The target is NADH-quinone oxidoreductase subunit NuoE from the Terrabacteria group.

Target sequence: MKTQMKKELSPEVVAVEKHGAERSHLIRILHEVQREYNYLPEKALRNIAAMMDISLVDVYGVATFFRSFSLEPKGKHMVTCCMGTACHVRNSGGVLDEAKRHLGIEPGETTGDMLFSLETVNCLGACALGPVVVVDDKYYGEMTPARVRKVLKKVAEEEGRGQDDQD

Starting minibinder sequence: SESEEEILERMEKIQELVFELIERLRNAGGNDKEIIAIIRALRQMDFEEFLKAFEDPEELLEIFRRFLRN

Predicted starting complex, target first:
Amino acid sequence: MKTQMKKELSPEVVAVEKHGAERSHLIRILHEVQREYNYLPEKALRNIAAMMDISLVDVYGVATFFRSFSLEPKGKHMVTCCMGTACHVRNSGGVLDEAKRHLGIEPGETTGDMLFSLETVNCLGACALGPVVVVDDKYYGEMTPARVRKVLKKVAEEEGRGQDDQD
Amino acid sequence: SESEEEILERMEKIQELVFELIERLRNAGGNDKEIIAIIRALRQMDFEEFLKAFEDPEELLEIFRRFLRN
């Protein structure tokens, strides 16, 4: 019962209790909430605004300004395909097409199992190694359609191994 | 290289500027959706440009008007 009640406290309530309700702590509260939900749900942001006695625009403004926050559900793994001019000449379009096909989503979308989100960027500062794909924080250069498929398949397999005992 | 704590402390100072920007944009007649759209656009700016715009109310208003046109 005590453990059950603790687990039912929302991440935002826990974060506000931990850091305090002063608005100066908002960024830390948002980071902890995002760690638990993998994004910032609207309901959580409304609860934060109420608990901290600040406007919802204040909360959304901070959450929008800092790129580390996501206001939409994101997959556990972020896949970013570089579409810069140098990468494009080396067929980054074909790499992106294979990522879309393998994941079954368009850029800006997330897979139904919530494992992957897909994005594009115009420059990663690593175009000499292009085509470049980033998965989470790991850079993959000289990508081909076959290589991106292998990377994504390997990441998915590692998640499946970690979750086999949960069925 | 900065530690995670030093990064968070710098972000906390920046968030106070964001709170003040929101108040100024609201006082200039922006509604909630317009204010958020401007903030989203401003995160594309270089940090030094952001600080300069924050210190000049007329530059903030011009940024506000420019983004509302688009």

Binding has not been measured; every structure and outcome here is a computed prediction.

Problem: Does Leu8His + Met11Leu + Gln15Tyr + Asp32Tyr make this a better binder? Binder Leu8 touches target Arg28 and His31, Met11 touches target Ile27 and Phe66, and Asp32 meets target Val57. Binder Gln15 lies against target Ile27 and Val62 and hydrogen-bonds to the backbone of Ser24 and Ile27.

Solution: No, it is predicted to be far worse, so the starting design remains the parent sequence, on which the next mutant is built. The mutant cannot be placed reliably on the target. A bulky tyrosine may not fit at position 15, but no swap can be singled out.

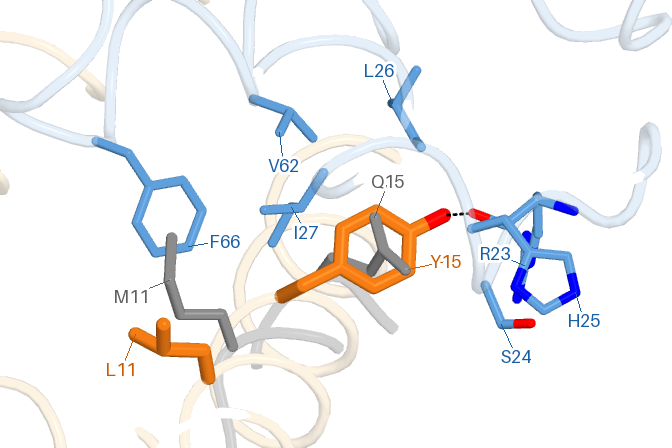
Gln15Tyr + Met11Leu near target Ser24, Ile27, Val62 and Phe66, with old side chains gray, new ones orange and target residues blue. These views use one predicted model apiece and draw its polar contacts as dashes; only those that persist from model to model count as bonds in the text.

Problem: Is binding lost with Met11Glu? Binder Met11 rests against target Ile27 and Phe66.

Solution: No, predicted binding is gained, and this mutant becomes the parent sequence. Glu11 keeps those contacts and adds a hydrogen bond to target His31. Its carbon stem probably serves the nonpolar neighbours while its carboxylate suits the polar surface beside them.

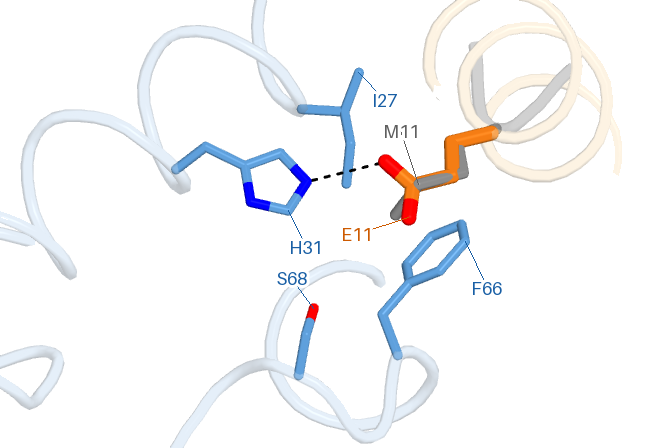
Met11Glu with target Ile27, His31, Phe66 and Ser68.

Problem: Does Glu11Asp favour binding or disfavour it? Binder Glu11 touches target Ile27 and Phe66 and hydrogen-bonds to His31.

Solution: Neither, the prediction suggests, and the parent sequence stays. The shorter Asp11 still reaches target Ile27 and Phe66 but loses the hydrogen bond. Negative charge may therefore matter more here than that particular bond.

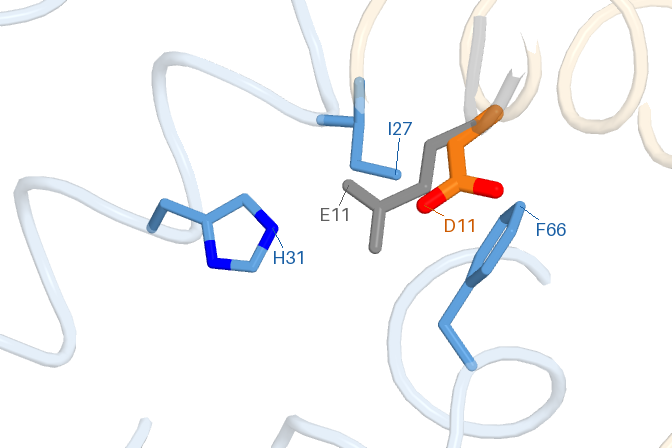
Glu11Asp with target Ile27, His31 and Phe66.

Problem: Does Phe19Leu + Asp32Thr make a better binder? Binder Phe19 sits among target Arg23, Leu26, Asp58 and Val62, while Asp32 touches target Val57.

Solution: No, it is predicted to be about the same, and neither swap is kept. Leu19 gives up only target Leu26, which binder Gln15 now touches, and Thr32 still meets target Val57. Other contacts come and go, but a smaller hydrophobic residue seems adequate at position 19.

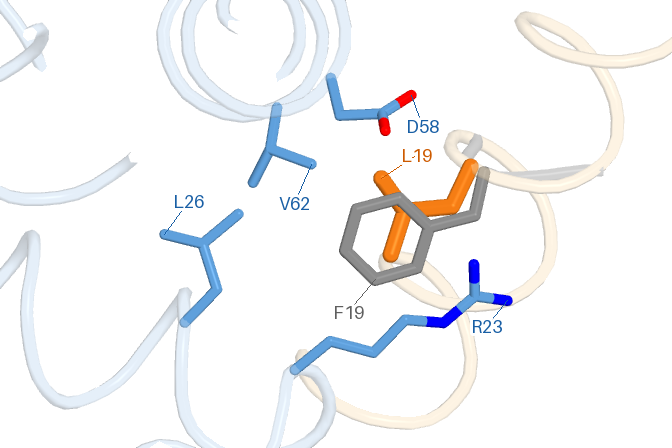
Phe19Leu among target Arg23, Leu26, Asp58 and Val62.

Problem: Is binding lost with Glu11Ile? The binder's glutamate lies against target Ile27 and Phe66 and bonds to His31.

Solution: Yes, predicted binding declines, so Glu11 stays. Isoleucine keeps the nonpolar contacts but cannot make the hydrogen bond, and binder Glu5 and Leu8 lose hold of target Arg28. With methionine and isoleucine both trailing the acidic residues, this position appears to prefer a carboxylate.

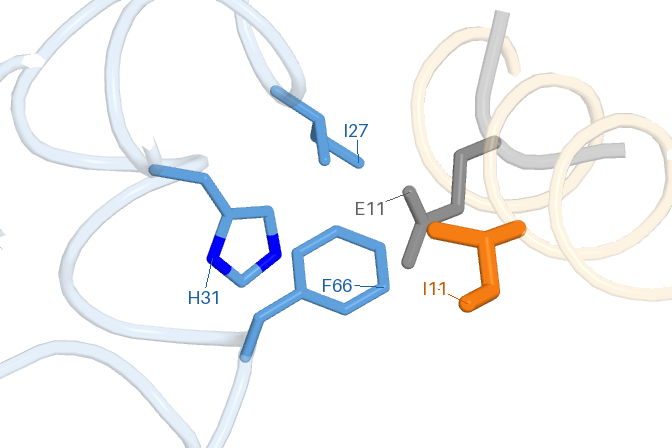
Glu11Ile beside target Ile27, His31 and Phe66.

Problem: Does Glu5Arg + Leu8Phe + Val18Arg + Phe19His favour binding or disfavour it? Binder Glu5 forms a salt bridge with target Arg28, and Leu8 touches target Arg28 and His31. Binder Val18 covers target Gly61, Val62 and Phe65, while Phe19 meets target Arg23, Leu26, Asp58 and Val62.

Solution: It strongly disfavours predicted binding, and the parent sequence stands. No dependable binding arrangement emerges. Plausibly, Arg5 repels target Arg28 and Arg18 forces a charge into a hydrophobic patch, though neither swap is tested alone.

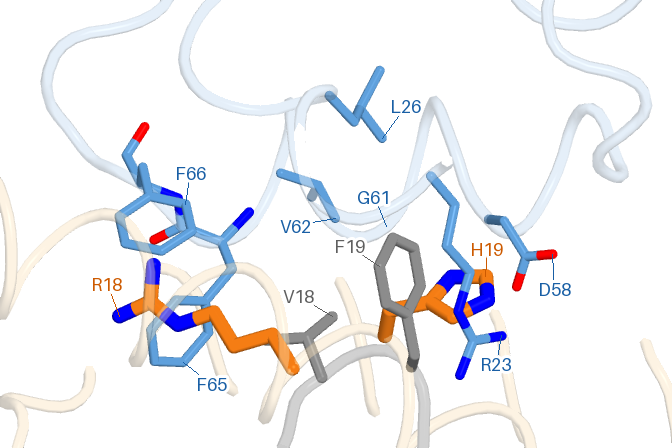
Phe19His + Val18Arg laid onto the parent's pose, near target Arg23, Asp58, Val62 and Phe65.

Problem: Does Glu5Ser + Gln15Leu improve this binder? Binder Glu5 pairs with target Arg28, and Gln15 bonds to the backbone of target Ser24 and Ile27 while touching Ile27 and Val62.

Solution: No, the prediction is much the same, and the mutant is set aside. The salt bridge and backbone bonds disappear, but Leu15 nestles against target Ser24, Ile27 and Val62, and binder Glu11 gains a hydrogen bond to target Ser68. The new contacts may offset the lost ones.

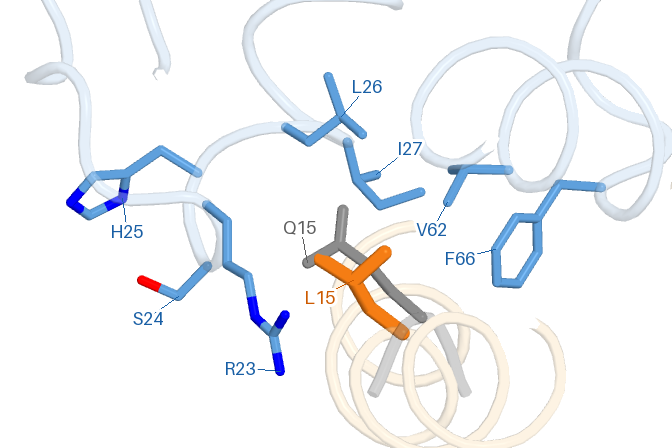
Gln15Leu near target Ser24, Ile27, Val62 and Phe66.

Problem: Is binding lost with Glu5Ala + Ile35Tyr + Arg43Val + Phe50Tyr? Binder Glu5 pairs with target Arg28, Ile35 grazes target Val57, and Phe50 touches target Phe65. Binder Arg43 lies along target Phe65 and Arg67, with backbone-mediated hydrogen bonds to Thr64 and Arg67, despite the latter's like charge.

Solution: Yes, modelled binding declines sharply, and the swaps are dropped. Tyr35 and Tyr50 meet target Val57 and Phe65 respectively, but Ala5 and Val43 make no lasting contact. Since an earlier mutant tolerates losing Glu5, losing Arg43 is the likelier cause, although the tyrosines may contribute.

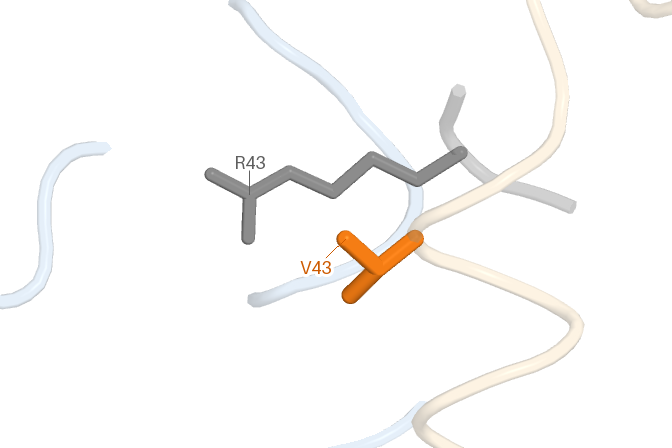
Arg43Val, with the parent laid onto the mutant's pose and no target residues drawn.

Problem: Does Asp32Glu favour binding or disfavour it? Binder Asp32 touches target Val57.

Solution: Neither, it seems from the prediction, so Asp32 stays. Glutamate offers the same charge and makes the same contact. Given that threonine is also tolerated, this position probably needs no exact fit.

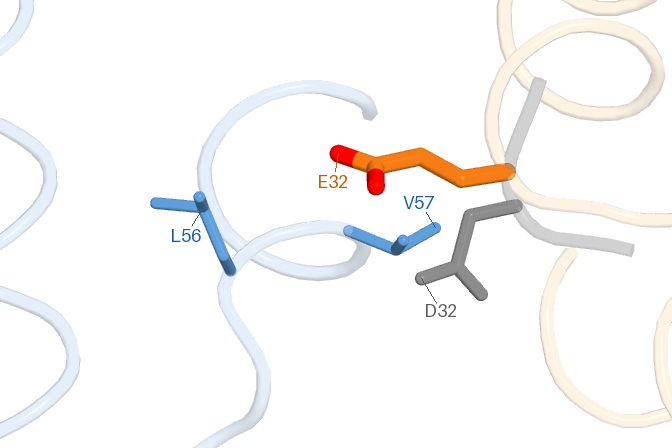
Asp32Glu beside target Leu56 and Val57.

Problem: Does Ile22Met + Ile39Met make this a better binder? Binder Ile22 touches target Val57 and Asp58, and Ile39 touches target Gly61, Thr64 and Phe65.

Solution: Yes, it is predicted to, and the mutant becomes the parent sequence. Met22 lies on target Asp58 and Gly61, and Met39 on target Gly61 and Thr64. Binder Arg26 gains a salt bridge to target Asp58, and binder Leu42 reaches target Phe65. Flexible, unbranched methionines may fit better over the space glycine leaves, though the credit belongs to the pair.

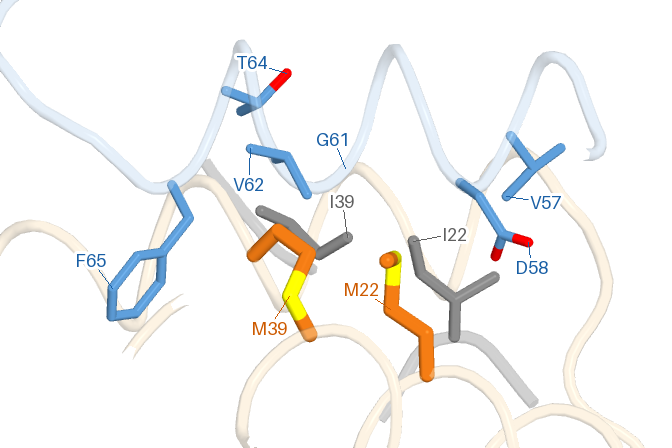
Ile22Met + Ile39Met near target Asp58, Gly61, Thr64 and Phe65, with the parent laid onto the mutant's pose.

Problem: Is binding lost with Glu12Asn + Ile36Val + Arg40Tyr + Arg43Met? Binder Glu12 forms a salt bridge with target Arg28, Ile36 touches target Tyr60, and Arg40 touches target Thr64. Binder Arg43 bonds to the target's Thr64 backbone and lies along Phe65 and Arg67.

Solution: Yes, predicted binding falls steeply, leaving the parent sequence unchanged. Val36 and Tyr40 keep their predecessors' partners, but Asn12 only brushes the target, and Met43 loses the bond to target Thr64 while holding its other contacts. The missing polar links at positions 12 and 43 are a plausible cause.

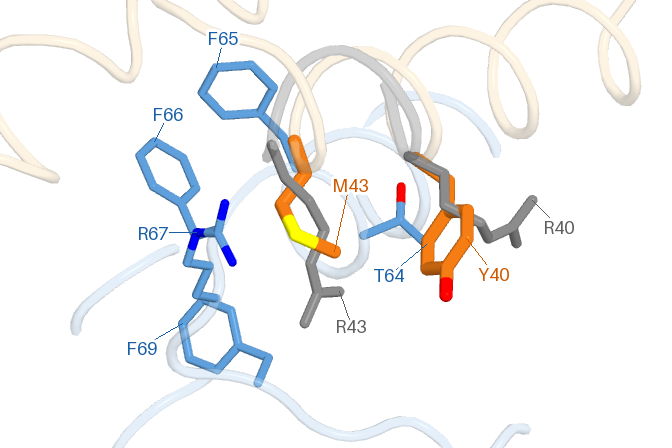
Arg43Met + Arg40Tyr with target Thr64, Phe65, Phe66, Arg67 and Phe69.

Problem: Does Arg26Lys + Ile36Leu + Gln44Tyr + Pro57Val favour binding or disfavour it? Binder Arg26 pairs with target Asp58, Ile36 touches target Tyr60, and Gln44 grazes target Arg67. Binder Pro57 has no consistent partner on the target.

Solution: It favours predicted binding, and all four swaps enter the parent sequence. Lys26 keeps the salt bridge and adds a hydrogen bond to target Ser55, while Leu36 spans target Val57 and Tyr60. The Tyr44 backbone bonds to target Arg67, and binder Arg43 gains a bond to the target's Phe66 backbone. The binder's Val57 stays out of the interface. Several modest gains probably add up.

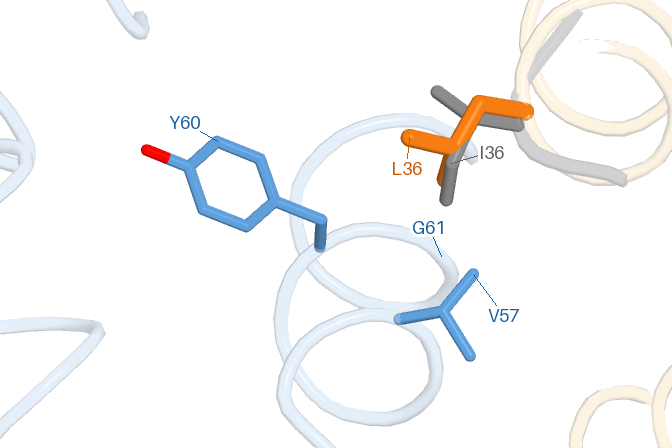
Ile36Leu near target Val57, Tyr60 and Gly61, with the parent laid onto the mutant's pose.

Problem: Does Glu12Leu + Ile35Trp make a better binder? Binder Glu12 lies against target Arg28 in a salt bridge, and Ile35 now touches target Val57.

Solution: No, a worse one is predicted, and it is discarded. Trp35 still meets target Val57, but Leu12 hardly reaches the target, and binder Glu5 also loses its salt bridge. Leaving target Arg28 without these acidic partners may explain the decline, though tryptophan's bulk could matter too.

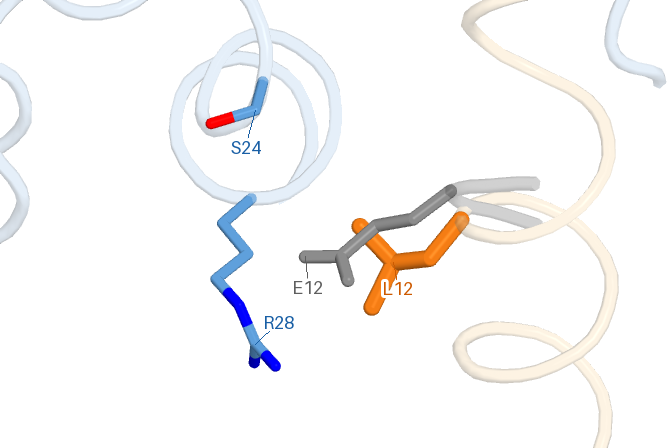
Glu12Leu near target Ser24 and Arg28, with the parent laid onto the mutant's pose.

Problem: Is binding lost with Leu8Asn + Val18Ser? Binder Leu8 touches target Arg28 and His31, and Val18 rests on target Phe65.

Solution: Yes, computed binding declines greatly, so the parent sequence stays. Asn8 keeps only target Arg28, Ser18 merely skims target Val62 and Phe65, and binder Met39 and Arg40 let go of target Thr64. Both swaps trade hydrophobic surface for polar groups, which are probably costlier to bury.

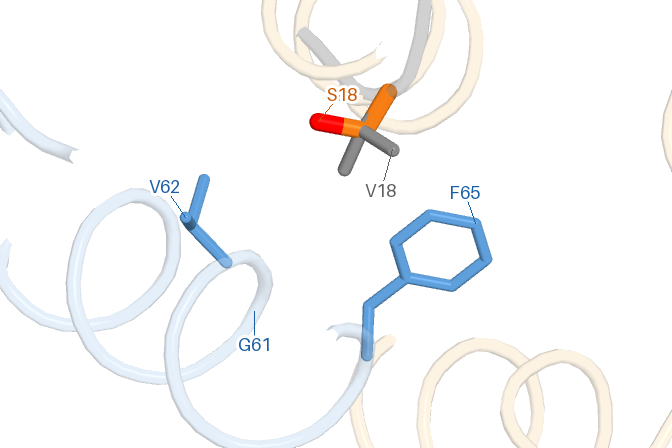
Val18Ser with target Gly61, Val62 and Phe65.

Problem: Does Glu12Gln favour binding or disfavour it? Binder Glu12 lies along target Arg28 and pairs with its charge.

Solution: Neither, by the prediction, and Glu12 is retained. Gln12 hydrogen-bonds to target Arg28 and the Ser24 backbone, and touches Ile27. Asparagine and leucine scarcely engage here, so reach combined with hydrogen bonding appears more important than charge.

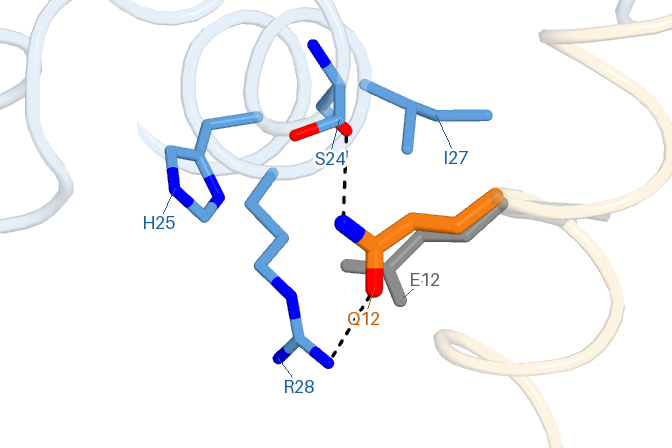
Glu12Gln with target Ser24, His25, Ile27 and Arg28.

Problem: Does Glu11Asn + Ile14His + Leu36Val + Arg40Lys improve this binder? Binder Glu11 engages target Ile27, His31 and Phe66, and Ile14 touches target Phe65 and Phe66. Binder Leu36 spans target Val57 and Tyr60, and Arg40 meets target Thr64.

Solution: No, it is predicted to be worse, and the parent sequence holds. Asn11 bonds to target Ser68 instead of His31, His14 loses target Phe65, Val36 loses target Val57, and Lys40 only grazes target Thr64. Thinner packing and the missing charge at position 11 may both contribute.

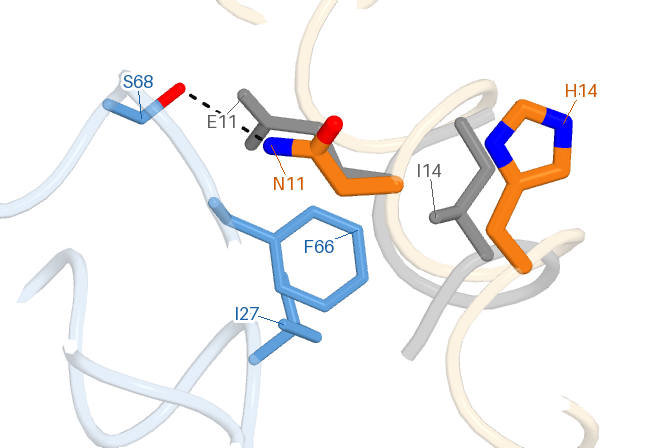
Glu11Asn + Ile14His near target Ile27, Phe66 and Ser68, with the parent laid onto the mutant's pose.

The best design overall carries Met11Glu + Ile22Met + Arg26Lys + Ile36Leu + Ile39Met + Gln44Tyr + Pro57Val. It is predicted to be far better than the start, with a confidently modelled interface.

Final sequence: SESEEEILEREEKIQELVFELMERLKNAGGNDKEILAIMRALRYMDFEEFLKAFEDVEELLEIFRRFLRN

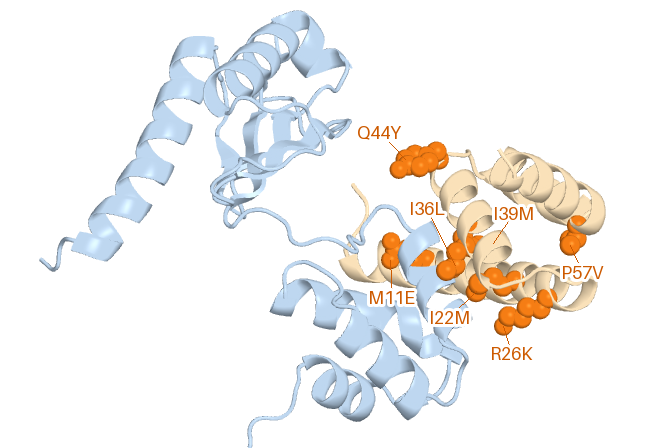
The final complex, with the target pale blue, the binder pale orange and side chains that differ from the start as orange spheres.

What does this target want from a binder? The predictions favour a hydrophobic centre, with binder Ile14, Val18, Leu42 and Phe50 around target Phe65, and phenylalanine or leucine at binder position 19. They also favour methionines at 22 and 39, tested together, over target Gly61. Binder Lys26 and Leu36, adopted within a group of swaps, extend the interface across target Ser55, Val57, Asp58 and Tyr60.

Around that centre, the predictions favour an acidic residue at binder position 11, glutamate or glutamine at 12 facing target Arg28, and arginine at 43 to bond with the target backbone at Thr64, Phe66, Arg67 and Phe69. Binder positions 5, 15 and 32 tolerate some change. A hydrophobic residue at 11 is best avoided. Judging only from combined swaps, so are polar residues at 8, 14 and 18, short or nonpolar ones at 12, and the removal of Arg43.